The target is the polyhydroxyalkanoic acid system protein from Pacificimonas.

Target sequence: MEKTFQQDVPHKLGKAEAKRRMEDGLPKLLSMLPGGRADHRWEGDAMLMDYAALGQSASARMEVLEDRVLVTITLGGMLAAMGDKIAGMLGRGTRDMLEDKRRPR

Starting nanobody, numbered sequentially along the chain: QVQLVEYGGGSVQAGGYLRLSCVASGSISSLDVMGWYRQAPGKERELVASISSGGSTDYADSVKGRFTISRDNAKNTVYLQMNSLKPEDTAVYYCAAIRLDGALYRYWGQGTQVTVSS

All structures, and all verdicts on whether binding rises, falls or holds, are computed rather than measured.

## Trial 1: V33Y

The V33Y variant is predicted to bind far more weakly than the starting design, which is the current lead. In CDR1, V33 nestles against the target's helical residues M78, A81 and M82. With tyrosine there, the binder cannot be placed reliably, suggesting that the ring is too large for this hydrophobic spot.

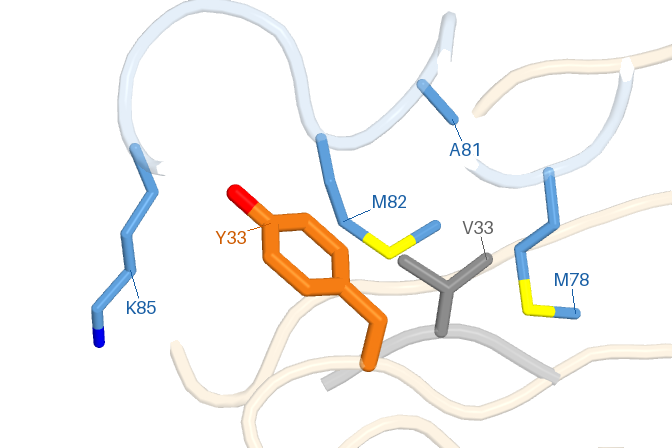
V33Y beside target M78, A81, M82 and K85, with the old side chain gray, the new one orange and target residues blue. Dashes in these pictures mark polar contacts in a single prediction; the text follows the consensus of the predictions, so the two can differ.

## Trial 2: G102R

Predicted binding under G102R is severely impaired. G102 in CDR3 only grazes target M32 and M89, and the arginine variant has no dependable binding mode. So little contact hardly explains the loss; the loop may need the backbone freedom of glycine.

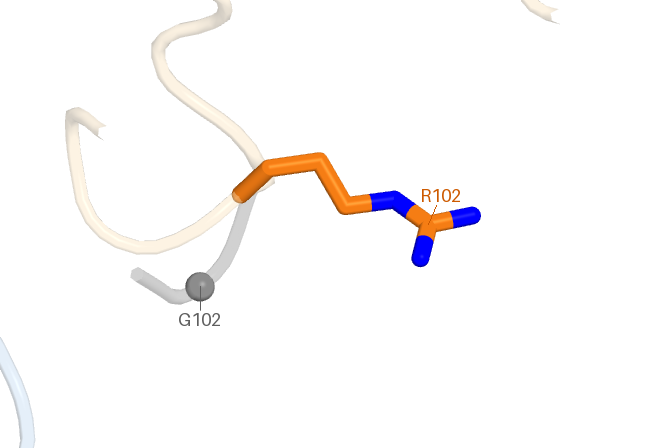
G102R laid onto the earlier design's pose, with no target residue near enough to draw.

## Trial 3: V33I+L104S

Swapping in V33I+L104S is expected to leave a much weaker binder. V33 fits against target M78, A81 and M82, while L104 in CDR3 touches target L79 and forms a backbone-to-backbone hydrogen bond with target M32. No trustworthy complex emerges. Crowding by isoleucine, a polar serine on a hydrophobic surface, or both could be responsible.

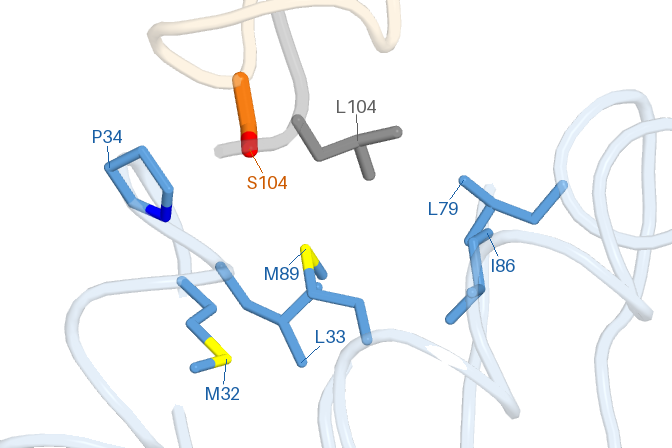
L104S laid onto the earlier pose, near target M32, L33, P34, L79, I86 and M89.

## Trial 4: V33A+L104A

With V33A+L104A installed, the binder is predicted to be inferior. A33 scarcely reaches the target residues that valine covers. A104 loses the bond to target M32 and the contact with L79, meeting P34 and L54 instead.

The binder shifts, with its I98 and R106 engaging target L54 while its Y37 and A96 give up interactions with target M78. The larger side chains probably help hold the original placement, though their roles cannot be separated here.

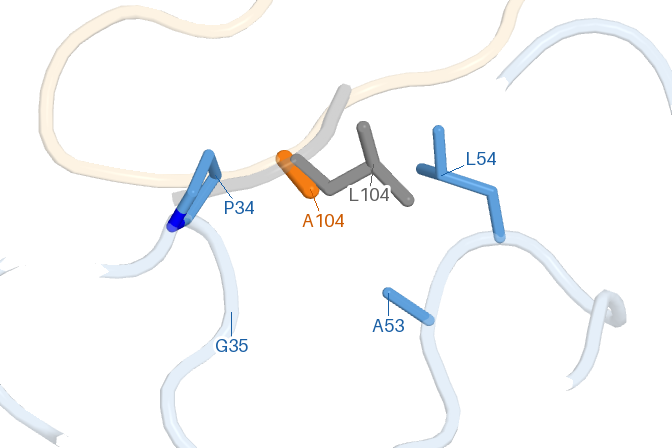
L104A near target P34, G35, A53 and L54, with the old binder laid onto the new pose.

## Trial 5: S50E+Y59L

S50E+Y59L is modelled as a looser binder than the current lead. Both positions lie in CDR2, where S50 brushes target M78 and A81, and Y59 brushes target M1. The variant's placement is uncertain. A charged glutamate beside nonpolar side chains is a plausible cost, but Y59L may also contribute.

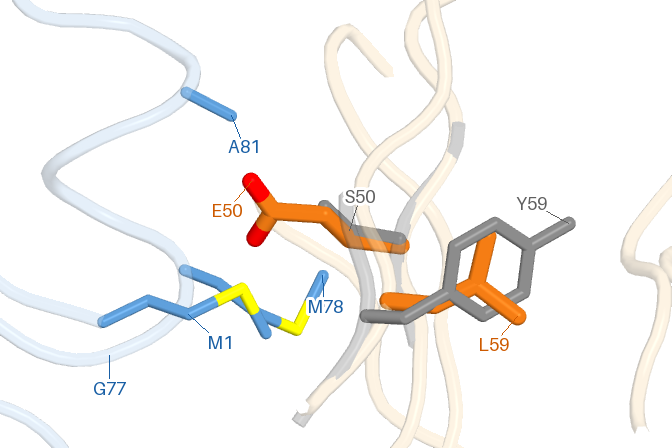
S50E+Y59L with target M1, G77, M78 and A81.

## Trial 6: D58V

Against the current lead, D58V is computed to bind more weakly. D58 in CDR2 rests on the target's N-terminal M1, and the valine variant gives no reliable pose. Valine might seem a natural partner for methionine, so this contact does not explain the result.

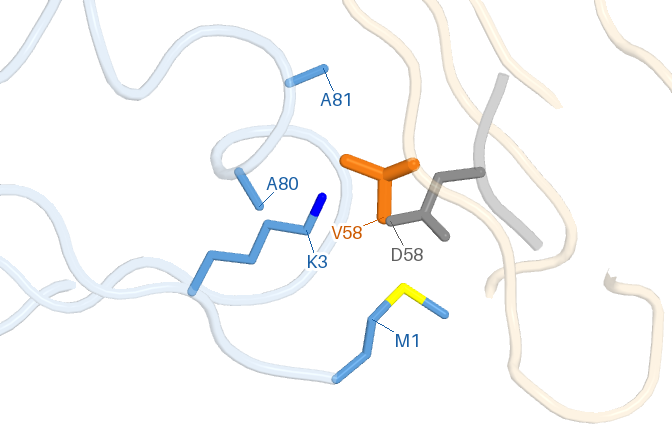
D58V with target M1, K3, A80 and A81.

## Trial 7: A103G

The A103G variant is predicted to show weaker binding than the current lead. A103 in CDR3 lightly touches target M32 and M89, and glycine keeps only the faint M32 contact. The binder's neighbouring L104 also loses its backbone bond to target M32, perhaps because glycine loosens this stretch of the loop.

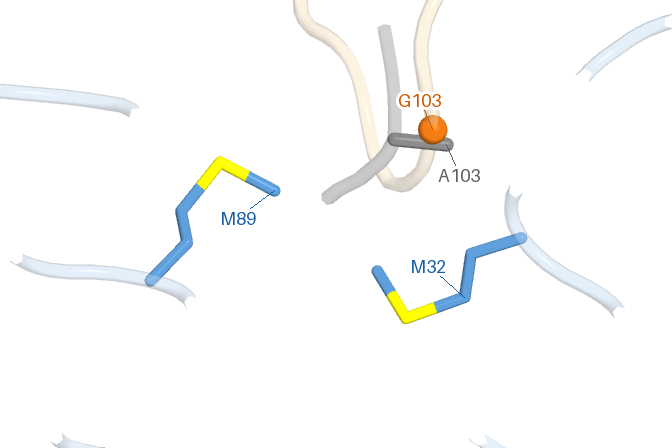
A103G with target M32 and M89.

## Trial 8: L104M

Modelled binding under L104M is impaired. Methionine retains leucine's backbone bond to target M32 and its contact with L79, and adds P34 and I86. The binder's I98 also reaches target M82. These gains do not account for a decline; possibly a flexible methionine costs more to hold in place than a compact leucine.

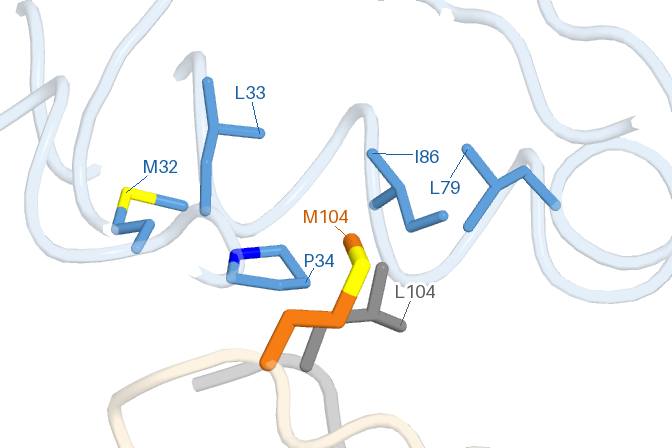
L104M with target M32, L33, P34, L79 and I86.

## Trial 9: A96V

Swapping in A96V is expected to leave a weaker binder. Position 96, at the base of CDR3, meets target M78 as either residue. Although the binder's I98 gains target M82, framework Y37 loses its hydrogen bond to the target M78 backbone, and binder L47 and D58 part from target M1. The extra bulk seems to nudge these residues out of place.

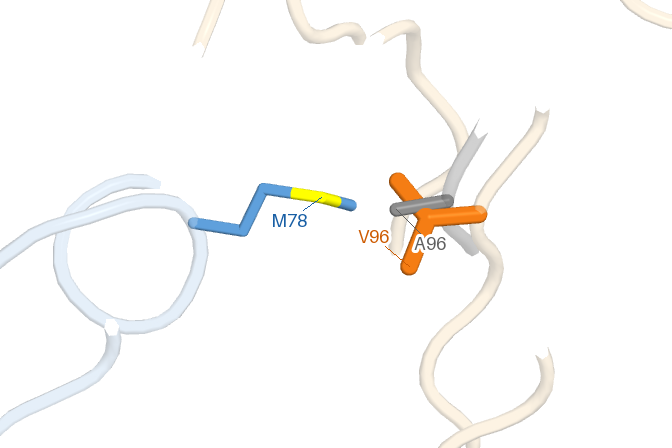
A96V with target M78.

## Trial 10: A97M+L100W

With A97M+L100W installed in CDR3, the binder is predicted to be inferior. Position 97 stays marginal to target M78. L100 lies along target M82, K85 and M89, whereas tryptophan misses K85.

The binder's R106 gains target L54, but its D32, Y37 and I98 lose interactions with target M82, M78 and L79, respectively. The bulky indole may disturb the fit along the helix, though A97M could share the blame.

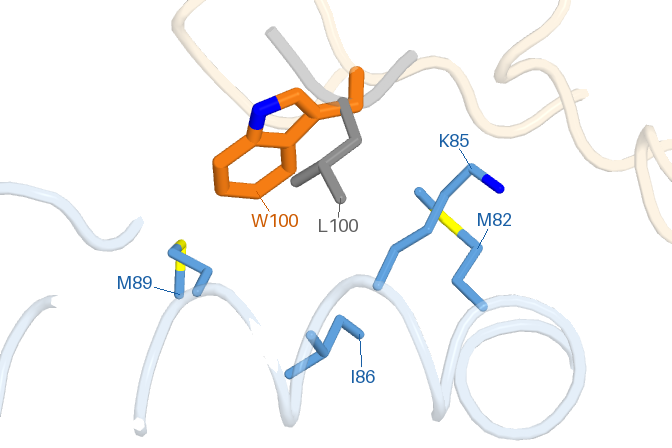
L100W with target M82, K85, I86 and M89.

## Trial 11: S52T+Y59I

S52T+Y59I is modelled as a tighter binder than the current lead, and takes its place. In CDR2, S52 has no stable target contact, while threonine just reaches target A81. Isoleucine gives up the faint touch of Y59 on target M1. Threonine's added methyl group may suit A81, but such small changes explain little, and neither replacement can be credited alone.

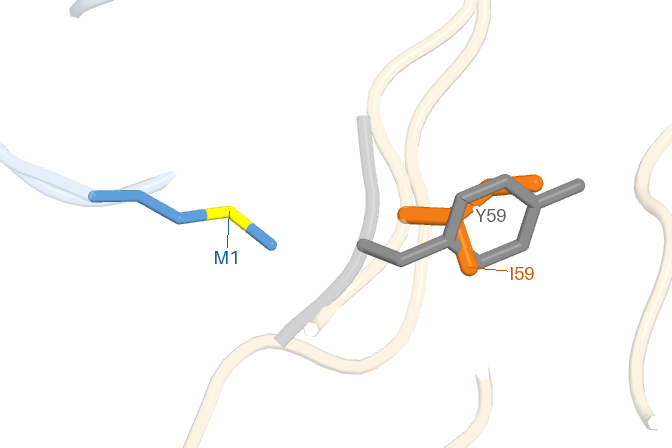
Y59I with target M1.

## Trial 12: G35L

Against the current lead, G35L is predicted to bind far more weakly. The binder's G35, at the end of CDR1, is just within reach of target M78, and with leucine no convincing complex forms. Glycine likely leaves room that the methionine needs.

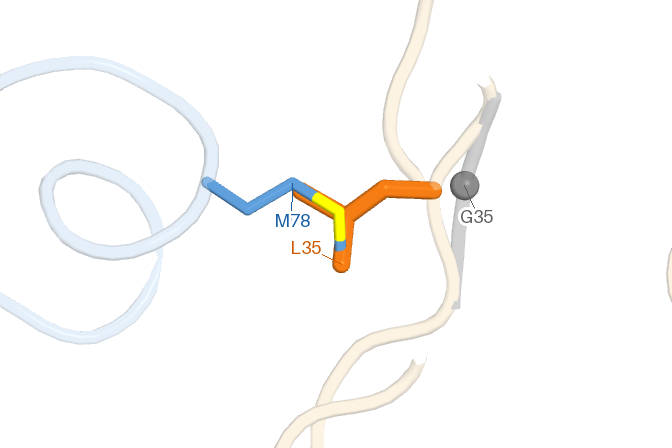
Binder G35L laid onto the earlier pose, beside target M78.

## Trial 13: A103I+R106L

The A103I+R106L variant is expected to bind on par with the current lead, which stays. A103 now only skims target S31, whereas isoleucine settles on target M32. In CDR3, R106 contacts target P34 and Y51 and hydrogen-bonds to the strand residues Y51 and Q56. Leucine drops those bonds but lies against P34 and Q56.

The binder's Y37 gains a hydrogen bond to target Q56, while its D32 loses a salt bridge to target K85. Gains and losses may cancel.

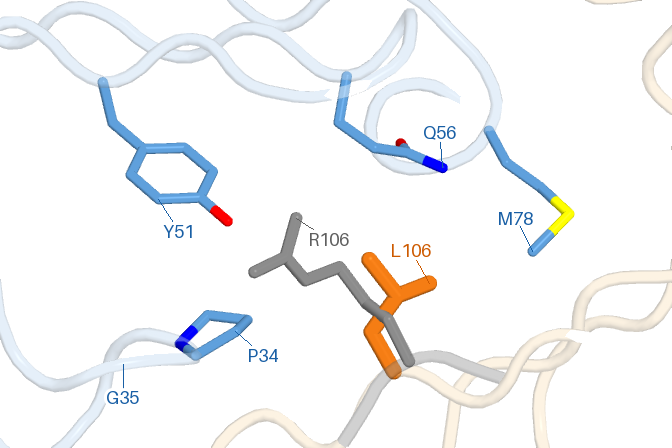
R106L with target P34, G35, Y51, Q56 and M78.

## Trial 14: R106F

Predicted binding under R106F is improved, and the variant becomes the current lead. Phenylalanine gives up arginine's hydrogen bonds but covers target P34, Y51, Q56 and L79. The binder's I98 gains target M82, while framework R45 leaves target L54. A broad, nonpolar ring apparently fills this space between loop, strands and helix better than a flexible charged chain.

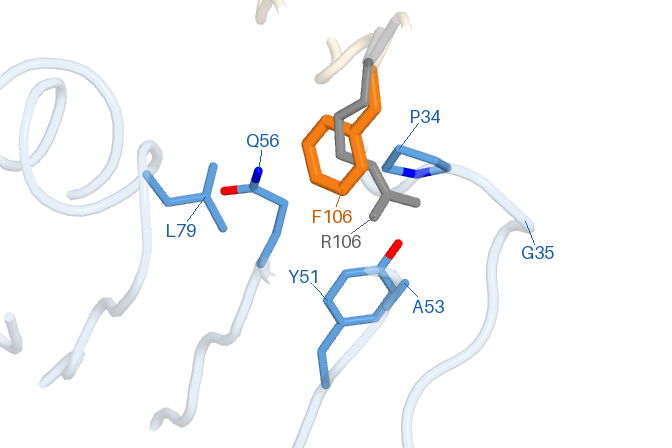
R106F with target P34, G35, Y51, A53, Q56 and L79.

## Trial 15: D58F+I98V

Swapping in D58F+I98V is expected to give a stronger binder, and both replacements are carried forward. F58 meets target M1 as aspartate does. In CDR3, V98 keeps isoleucine's contacts with target M78, L79 and M82, while the binder's L104 trades target L79 for M89.

A ring may cover M1 in a way that the valine of D58V cannot, or the smaller V98 may let CDR3 settle. Their effects are not separated.

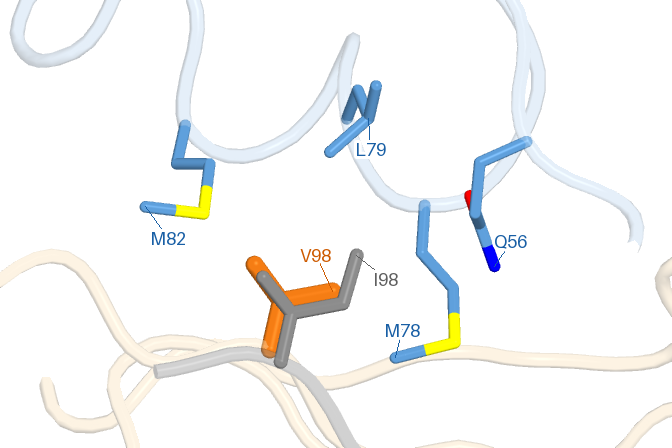
I98V with target Q56, M78, L79 and M82.

## Trial 16: A96N+L104F

With A96N+L104F installed, the binder is computed to be inferior to the current lead. N96 keeps target M78 and hydrogen-bonds to target Q56, but the binder's Y37 loses its own bond to Q56. F104 preserves leucine's interactions with target M32, P34, I86 and M89, adding L33 and L79.

Binder D32 and L100 also gain interactions with target K85, and binder S50 with target M78. The wider contact leaves the decline unexplained, although it echoes A96V and L104M.

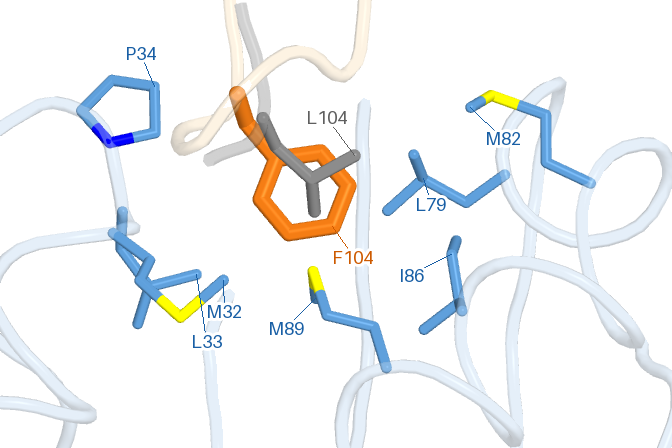
L104F with target M32, L33, P34, L79, M82, I86 and M89.

## Trial 17: G102L+Y105V

G102L+Y105V is modelled as a looser binder than the current lead. In CDR3, position 102 still only grazes target M32 and M89, and valine loses the light touch of Y105 on target P34.

Binder D32, Y37 and S50 gain contacts, but binder L47, V98 and L104 lose target M78, L79 and M89, respectively. As with G102R, replacing glycine may distort the loop, though Y105V could matter too.

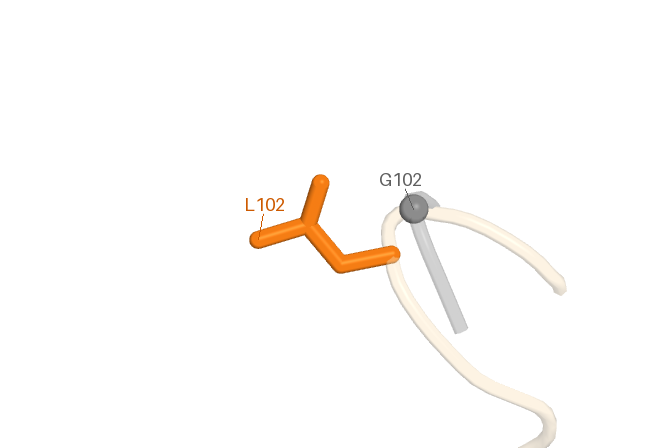
G102L, with no target residue close enough to draw.

## What the predictions favor

The best design carries S52T+D58F+Y59I+I98V+R106F. It is predicted to bind far better than the starting nanobody, with a confidently modelled interface.

Final sequence: QVQLVEYGGGSVQAGGYLRLSCVASGSISSLDVMGWYRQAPGKERELVASITSGGSTFIADSVKGRFTISRDNAKNTVYLQMNSLKPEDTAVYYCAAVRLDGALYFYWGQGTQVTVSS

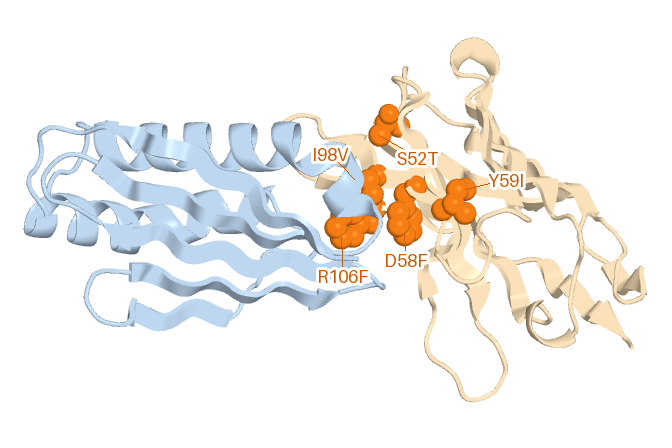
The final complex, with the target pale blue, the binder pale orange and side chains that differ from the start as orange spheres.

The predictions favor a close, mostly hydrophobic fit around target M78, L79, A81 and M82. Binder V33, L47, A96 and V98 supply it, with glycine at binder position 35 apparently leaving room. Binder leucines 100 and 104 extend the cover to target I86 and M89. Binder position 106 favors an aromatic ring against target P34, Y51, Q56 and L79. In CDR2, F58 on target M1 and T52 on target A81 are compatible, though each arrives with a second replacement.

Polar links frame this core. Binder D32 forms a salt bridge with target K85, and binder Y37 hydrogen-bonds to target Q56 and the M78 backbone. Binder L104 pairs backbones with target M32, and framework W108 bonds to the backbone of target L54.

The predictions argue against added bulk at binder positions 33, 35 and 96, against replacing G102 or L104, and against glycine at 103 or valine at 58. Tryptophan at 100 and glutamate at 50 are also suspect, though tested only in pairs. Extra contacts alone do not ensure better predicted binding; the fit of each side chain appears to matter more.